Researcher: The surface this nanobody covers is the end of a helix, the loop after it and the C-terminal stretch of a Myxococcota protein containing a valyl-tRNA synthetase tRNA-binding arm domain.

The target sequence is MNTETIKADVEKNIEKLAGLRDEVKVKLHLASLDAKQEWDDKIAPHVVNAEAAAKEITDASRAKLQEAIQKVEAFLGKLRD

The starting nanobody is QVQLQESGGGLVQAGGSLRLSCAASGYTVRNLGIGWYRQAPGKEREFVAAIRRSGITDYADSVKGRFTISRDNAKNTVYLQMNSLKPEDTAVYYCAALRLDGGANLYWGQGTQVTVSS

Modelled complex:
């Protein structure tokens, strides 16, 4: 994958992660305090790390974004319990 | 489907009070997390206040001590009592509800305008 294609994928996933984070932010104000604690302890650090890594467009930062997205999507799935 | 209808907005002088209502239908407010968000022109929507299903409340720092959220299960309605209003409270106020059973779905009202004049 060339540099232009990696950049496009990273930028797309930054927007996706931001949208998921905004969805979580609204839901966490309305959800249980246990769910909020789980987010703060187990999920939010991965989002912070992925967004920081994405300042450099690399295969590594691309992978961190994909991992963070997966974790946030799994967390949102637990809220549907 | 949960449906939400806000009311109680309007024009008020600084220092005044308003009470917003969020009437729910299609589900009982007893089992919903319900909150208020607001959006001023050109700004992102921001959190104001919430009452969780447990009854525990939460407030944005900018409204603590001035705004009170409450739930009336008999009327299936959540209220936001807004006291000591300031011009910076001017916004469209939206009610939002989270139903955790059946998919953790988030529902929004259409909004009610609050305008605080100096």
């Amino acid at each position: 994958m060339n540099t232009e294609t990696i950049k496009a994928d990273v930028e797309k996933n930054i927007e996706k992660l931001a949208g998921l984070r905004d969805e979580v932010k609204v839901k966490l104000h309305l959800a249980s305090l246990d769910a909020k604690q789980e987010w703060d302890d187990k999920i939010a650090p991965h989002v912070v790390n992925a967004e920081a890594a994405a300042k450099e467009i690399t295969d590594a930062s691309r992978a961190k974004l994909q991992e963070a997205i997966q974790k946030v999507e799994a967390f949102l799935g637990k809220l549907r319990d | 489907q949960v449906q939400l209808q806000e009311s109680g907005g309007g024009l008020v002088q600084a220092g005044g009070s308003l009470r917003l209502s969020c009437a729910a239908s299609g589900y009982t407010v007893r089992n919903l997390g319900i909150g208020w968000y607001r959006q001023a022109p050109g700004k992102e929507r921001e959190f104001v206040a919430a009452i969780r299903r447990s009854g525990i409340t939460d407030y944005a720092d900018s409204v603590k001590g001035r705004f009170t959220i409450s739930r009336d299960n008999a009327k299936n309605t959540v209220y936001l009592q807004m006291n000591s209003l300031k011009p910076e409270d001017t916004a469209v106020y939206y009610c939002a509800a989270l139903r955790l059973d059946g998919g953790a779905n988030l529902y929004w009202g259409q909004g009610t305008q609050v305008t605080v004049s100096s």

How do they meet?

Modeller: Numbering each chain sequentially, the binder's framework Tyr37 and Trp108 rest on target Val26, and Phe47 on His29. In CDR2, Arg52 hydrogen-bonds to the backbone of target Leu28, His29 and Ala31, while Ile56 lies against Leu33. In CDR3, Leu98, Ala104 and Leu106 together cover target Val26, Lys27, Leu30, Ala31, Leu79 and Arg80. Structures and outcomes alike come from a prediction model, with nothing measured in an assay.

Researcher: Each set of substitutions goes into the working design, our best binder so far. Classify the predicted effect of Gly33→Asp, Asp58→Pro, Leu98→Phe and Leu100→Phe: enhancing, neutral or detrimental?

Modeller: Detrimental. Leu98 originally nestles against target Lys27, Leu30 and Ala31, while the other three only graze the target. The variant has no reliable placement. A phenyl ring may crowd the Leu98 site, but any of the four could be responsible.

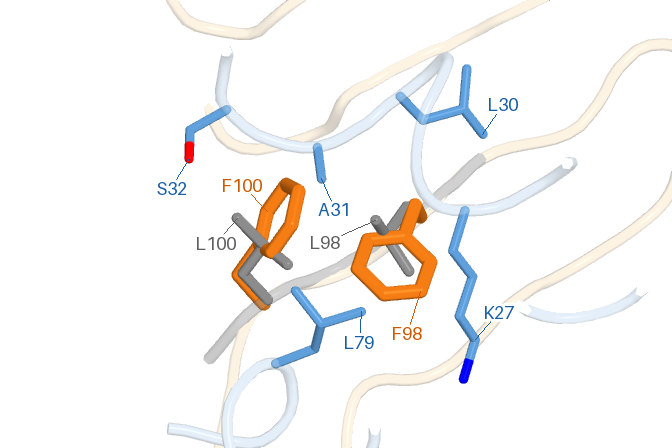
Leu98→Phe and Leu100→Phe are overlaid on the earlier pose near target Lys27, Leu30, Ala31 and Leu79, with old side chains gray, new ones orange and target residues blue. These views use one predicted model apiece and draw its polar contacts as dashes; the description keeps to bonds found in a majority of the models.

Researcher: Is predicted binding better after Asp58→Glu and Gly102→Ser, or not?

Modeller: Better, yes, and this becomes the working design. In CDR2, Asp58 only brushes target His29, whereas Glu58 hydrogen-bonds to it, plausibly because the extra methylene extends the carboxylate's reach. Arg52 gives up its bond to that histidine's backbone. Position 102 has no lasting contact either way, though serine could contribute through loop shape.

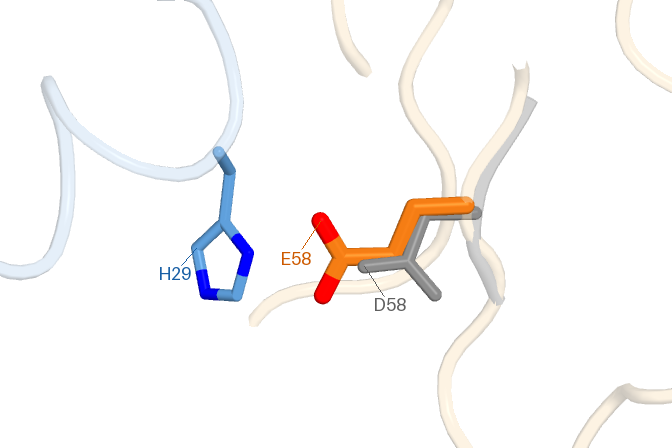
Asp58→Glu is shown beside target His29.

Researcher: True or false: Gly103→Arg and Ala104→Ser would cost some predicted binding.

Modeller: False; it is about the same, and we keep the working design. Gly103 skims target Arg80, and arginine there brings two positive charges close. Ser104 loses alanine's backbone hydrogen bond to target Lys27 and its contact with Leu79. Both look unfavorable, so the contacts don't explain the tolerance.

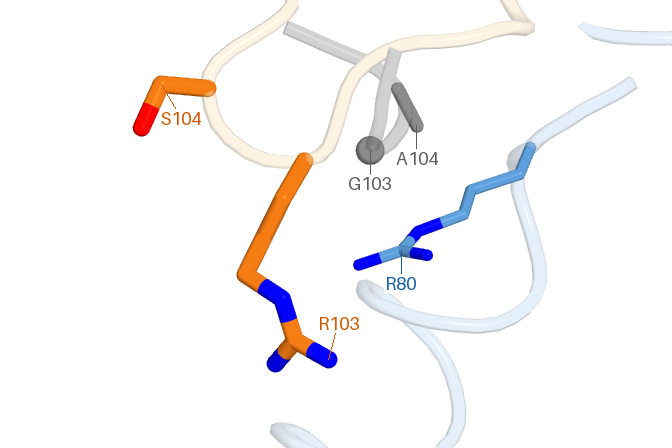
Gly103→Arg and Ala104→Ser appear near target Arg80, with the old binder overlaid on the new pose.

Researcher: Can you tell me whether Ile56→Thr, Leu98→Ser, Ala104→Leu and Leu106→Ile improve or worsen modelled binding?

Modeller: They worsen it greatly. The original residues all contact the target: Ile56 at Leu33, Leu98 around Leu30, Ala104 at Lys27 and Leu79, and Leu106 at Val26 and Lys27. No dependable pose remains. Serine removes much of a nonpolar side chain while two other CDR3 contacts change shape, which may together spoil the fit.

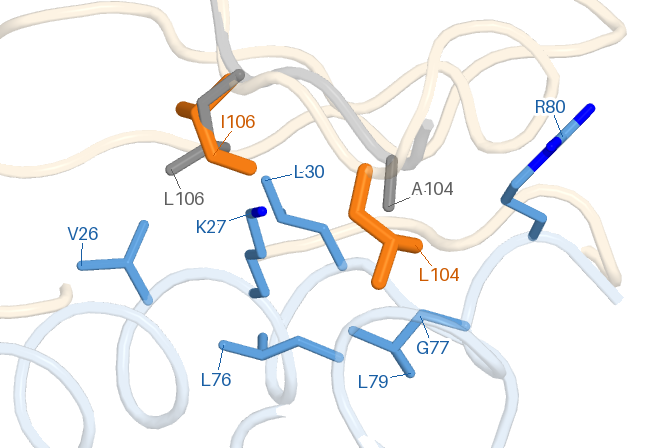
Ala104→Leu and Leu106→Ile are overlaid on the earlier pose near target Val26, Lys27, Leu79 and Arg80.

Researcher: Does the variant with Gly35→Gln and Leu98→Tyr lose or gain predicted affinity?

Modeller: It loses a great deal. The binder's Gly35 lies at the edge of target Leu30, which Leu98 also covers. Both replacements add bulk and polar groups beside that hydrophobic side chain, so crowding is plausible, although the model cannot place this variant with confidence.

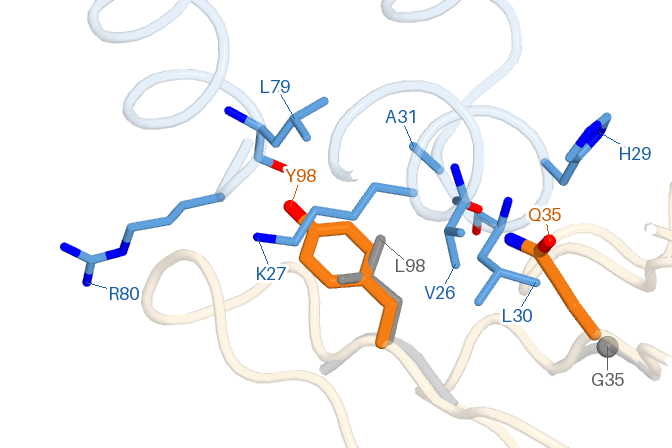
Gly35→Gln and Leu98→Tyr are overlaid on the earlier pose around target Lys27, Leu30 and Ala31.

Researcher: Do Arg30→Ser and Gly103→Leu hurt the binder's computed binding?

Modeller: No, they help, and both carry forward. Where glycine merely skims target Arg80, Leu103 settles against Phe75 and Leu76, and its backbone hydrogen-bonds to Lys27 and Leu76. The binder's Asp101 and Ala104 gain backbone bonds to Arg80 and Leu76 respectively, though Ile56 eases off Leu33 and Ala104 off Leu79. Binder position 30 makes no steady contact before or after, so covering this hydrophobic patch is the likelier explanation, though it isn't isolated.

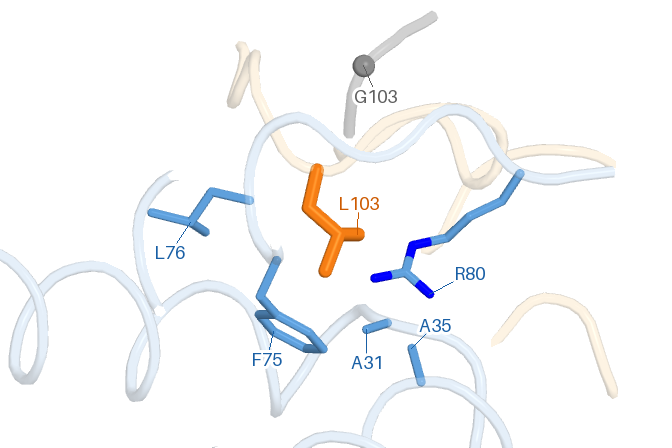
Gly103→Leu is shown with target Phe75, Leu76 and Arg80, the old binder overlaid on the new pose.

Researcher: How would you classify the predicted effect of Ile34→Thr with Ile56→Thr?

Modeller: Detrimental. Position 34 in CDR1 grazes target Leu30 either way. Thr56 actually sits more closely against target Leu33, and Arg52 regains its His29 backbone bond. However, the binder's Ala104 loses its hydrogen bonds to Lys27 and Leu76, so the gain at CDR2 may come at CDR3's expense.

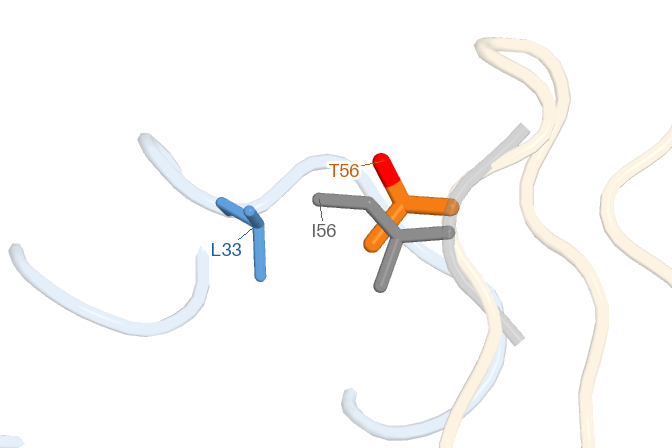
Ile56→Thr is shown next to target Leu33.

Researcher: Is modelled binding better after Ala96→Pro and Leu106→Met?

Modeller: No, it's far worse. Ala96, at the base of CDR3, lightly touches target Leu30, and Leu106 lies against Lys27. The variant has no trustworthy pose. Proline removes a backbone NH and could distort the strand leading into the loop, while flexible methionine might support the contact less well.

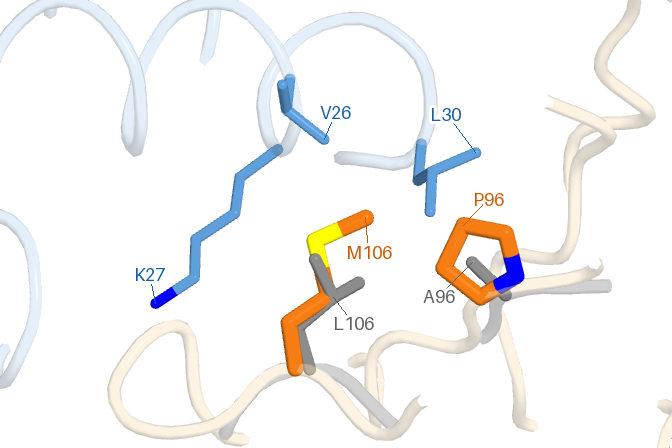
Ala96→Pro and Leu106→Met are shown with target Val26, Lys27 and Leu30.

Researcher: True or false: Ile56→Pro and Leu98→Phe would cost predicted binding.

Modeller: True, much of it is lost. Ile56 has only a glancing contact with target Leu33, but Leu98 still fits against Lys27, Leu30 and Ala31. Once again a design with an aromatic ring at 98 cannot be placed reliably. That suggests limited room, although proline could also disturb CDR2.

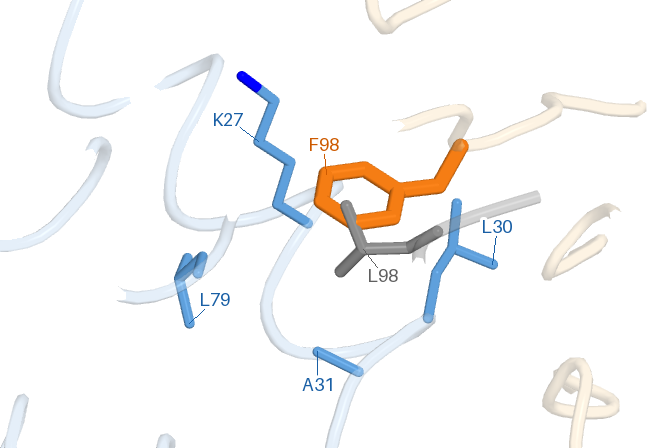
Leu98→Phe is shown among target Lys27, Leu30, Ala31 and Leu79.

Researcher: Do Ile34→Val and Ala50→Met improve or worsen computed binding?

Modeller: They worsen it sharply. Ile34 just reaches target Leu30, and Ala50 in CDR2 just reaches His29 and Leu30. No convincing complex emerges afterwards. Valine is a modest trim, so I suspect the long methionine more: a light contact need not mean there is space to fill.

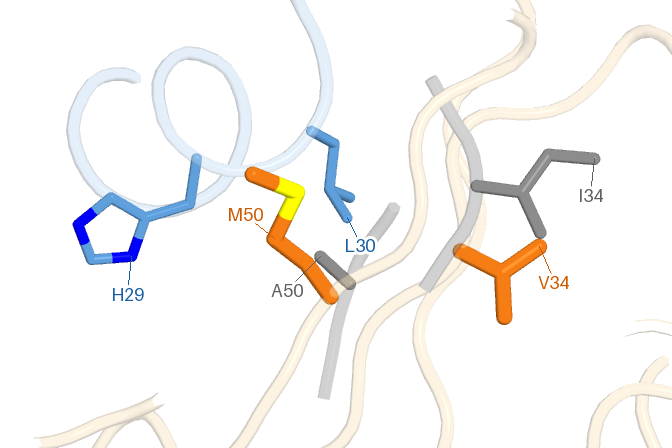
Ile34→Val and Ala50→Met are shown near target His29 and Leu30.

Researcher: With Leu98→Pro and Asp101→Leu, is affinity expected to rise or fall?

Modeller: It falls steeply. Beforehand, Leu98 covers the patch around target Leu30 and Asp101 pairs its backbone with that of Arg80; afterwards, the pose is unresolved. Proline shortens the nonpolar contact and constrains CDR3, while leucine at 101 removes a negative charge that may suit the nearby arginine.

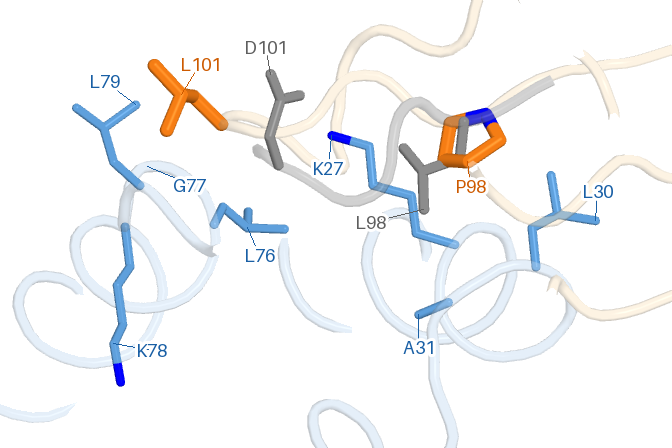
Leu98→Pro and Asp101→Leu are overlaid on the earlier pose near target Lys27, Leu30, Ala31 and Leu79.

Researcher: Do Arg52→His and Leu106→Trp hurt predicted binding?

Modeller: Yes, badly. Arg52 hydrogen-bonds to the backbone of target Leu28 and Ala31 and leans on Leu33, while Leu106 rests on Lys27. The model finds no secure arrangement for the variant. Histidine probably lacks arginine's reach and multiple donors, and tryptophan may be too large beside the helix.

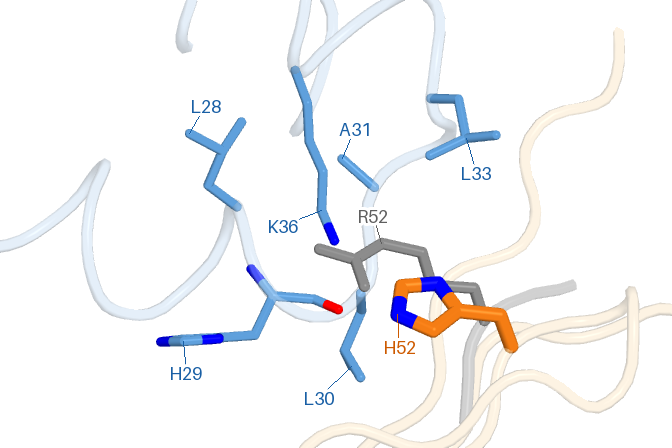
Arg52→His is shown with target Leu28, Ala31 and Leu33.

Researcher: Classify the predicted effect of Ile34→Thr, Ile56→Thr, Leu100→Ser and Asn105→Thr.

Modeller: Enhancing, and all four enter the working design. Positions 34, 56 and 105 keep their faint contacts with target Leu30, Leu33 and Lys27 respectively. Position 100 trades leucine's packing on Ala31 for a light touch on Arg80. The first two substitutions fare worse by themselves, so Ser100, Thr105 or both make the difference. The contacts don't reveal why.

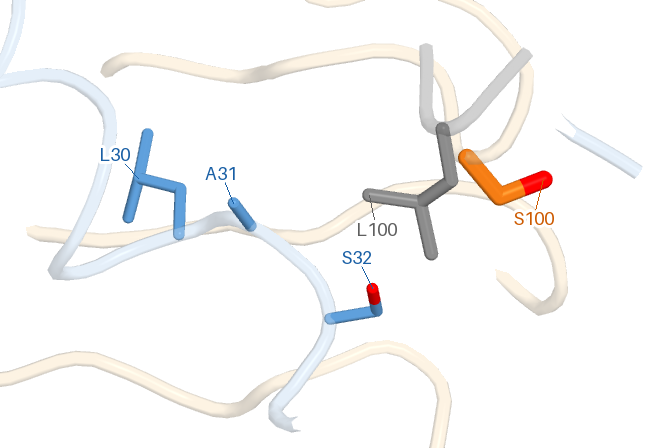
Leu100→Ser is shown beside target Leu30, Ala31 and Ser32.

Researcher: Is computed binding better after Arg52→Ser and Leu103→Met, or not?

Modeller: It's worse. Ser52 keeps none of arginine's steady contacts, presumably being too short. Met103 still covers target Phe75 and Leu76 and keeps the backbone bond to Lys27, now packing on Lys27 and Ala31 in place of Arg80. The binder's Asp101 and Ala104 lose their bonds to Arg80 and Leu76, and Leu98 slips off Lys27. Either substitution could contribute.

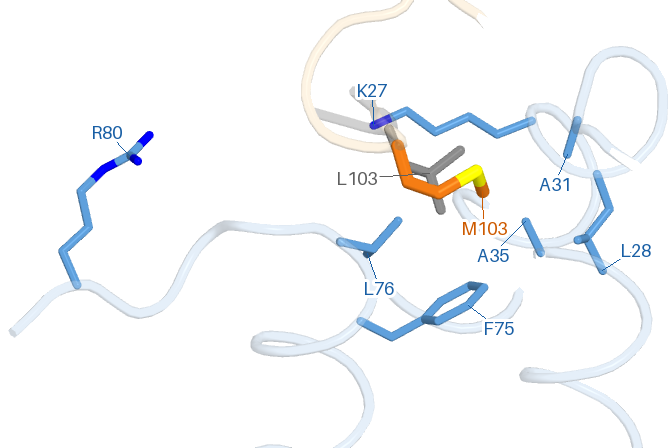
Leu103→Met is shown among target Lys27, Ala31, Phe75, Leu76 and Arg80.

Researcher: True or false: Asp101→Gln and Leu103→Trp would cost modelled binding.

Modeller: True, and the loss is large. Trp103 retains target Phe75 and Leu76, spreads onto Lys27, Leu28 and Leu79, and adds a backbone bond to Leu79. Yet it leaves Arg80, Gln101 loses aspartate's backbone bond to that residue, and Ala104 loses its bond to Leu76. The larger ring may displace the loop, or the missing charge may matter. Wider contact doesn't guarantee a better fit.

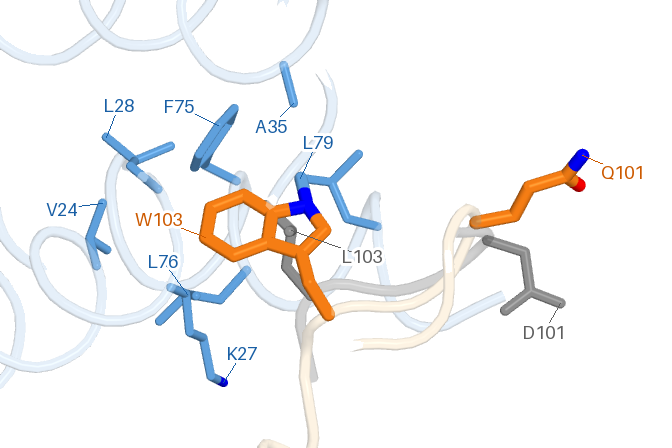
Asp101→Gln and Leu103→Trp are shown with target Lys27, Leu28, Phe75, Leu76 and Leu79.

Researcher: Can you tell me whether Leu98→Ile and Asp101→Leu improve or worsen predicted binding?

Modeller: They worsen it greatly. Ile98 keeps target Leu30 but lets go of Lys27 and Ala31, suggesting that the position of the branch matters even at equal size. Leu101 loses the backbone bond to Arg80 and only brushes target Ser32 and Ala35. New packing of the binder's Leu103 on Lys27 apparently can't compensate.

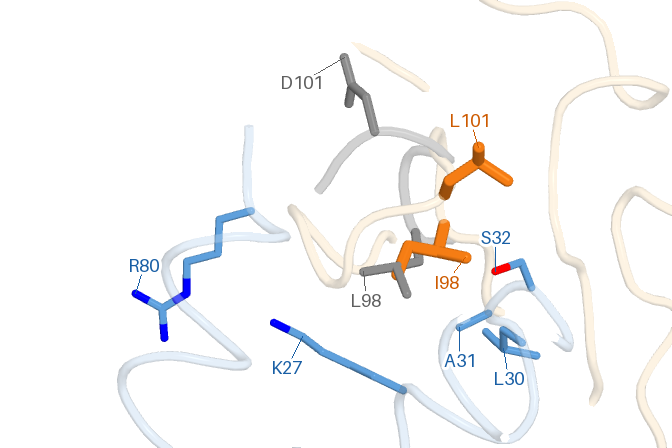
Leu98→Ile and Asp101→Leu are shown near target Lys27, Leu30, Ala31, Ser32 and Arg80.

Researcher: Which design comes out best overall?

Modeller: The one carrying Arg30→Ser, Ile34→Thr, Ile56→Thr, Asp58→Glu, Leu100→Ser, Gly102→Ser, Gly103→Leu and Asn105→Thr. It is predicted to bind far better than the start, though confidence in its interface is only moderate.

Its sequence is QVQLQESGGGLVQAGGSLRLSCAASGYTVSNLGTGWYRQAPGKEREFVAAIRRSGTTEYADSVKGRFTISRDNAKNTVYLQMNSLKPEDTAVYYCAALRSDSLATLYWGQGTQVTVSS

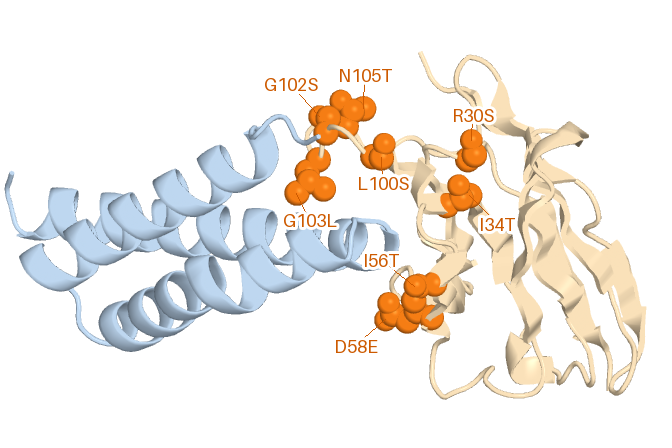
The final complex shows the target in pale blue and the binder in pale orange, with side chains that differ from the start as orange spheres.

Researcher: So what does this target want from a binder?

Modeller: The predictions favor medium-sized nonpolar side chains in CDR3: Leu98 over target Lys27, Leu30 and Ala31, Leu103 on Phe75 and Leu76, and Leu106 against Val26 and Lys27. The binder's framework aromatics Tyr37, Phe47 and Trp108, all left unvaried, cover Val26 and His29.

Around these, they favor long polar side chains in CDR2, with Arg52 reaching the target backbone and Glu58 reaching His29. They also favor a CDR3 shape that lets Asp101 and Ala104 pair with the backbone of Arg80 and Leu76.

They disfavor designs that replace Leu98, Arg52 or Asp101, introduce proline, add bulk at binder positions 35 or 50, or put tryptophan at 103 or 106. Those substitutions all come in combinations, so each warning is an inference.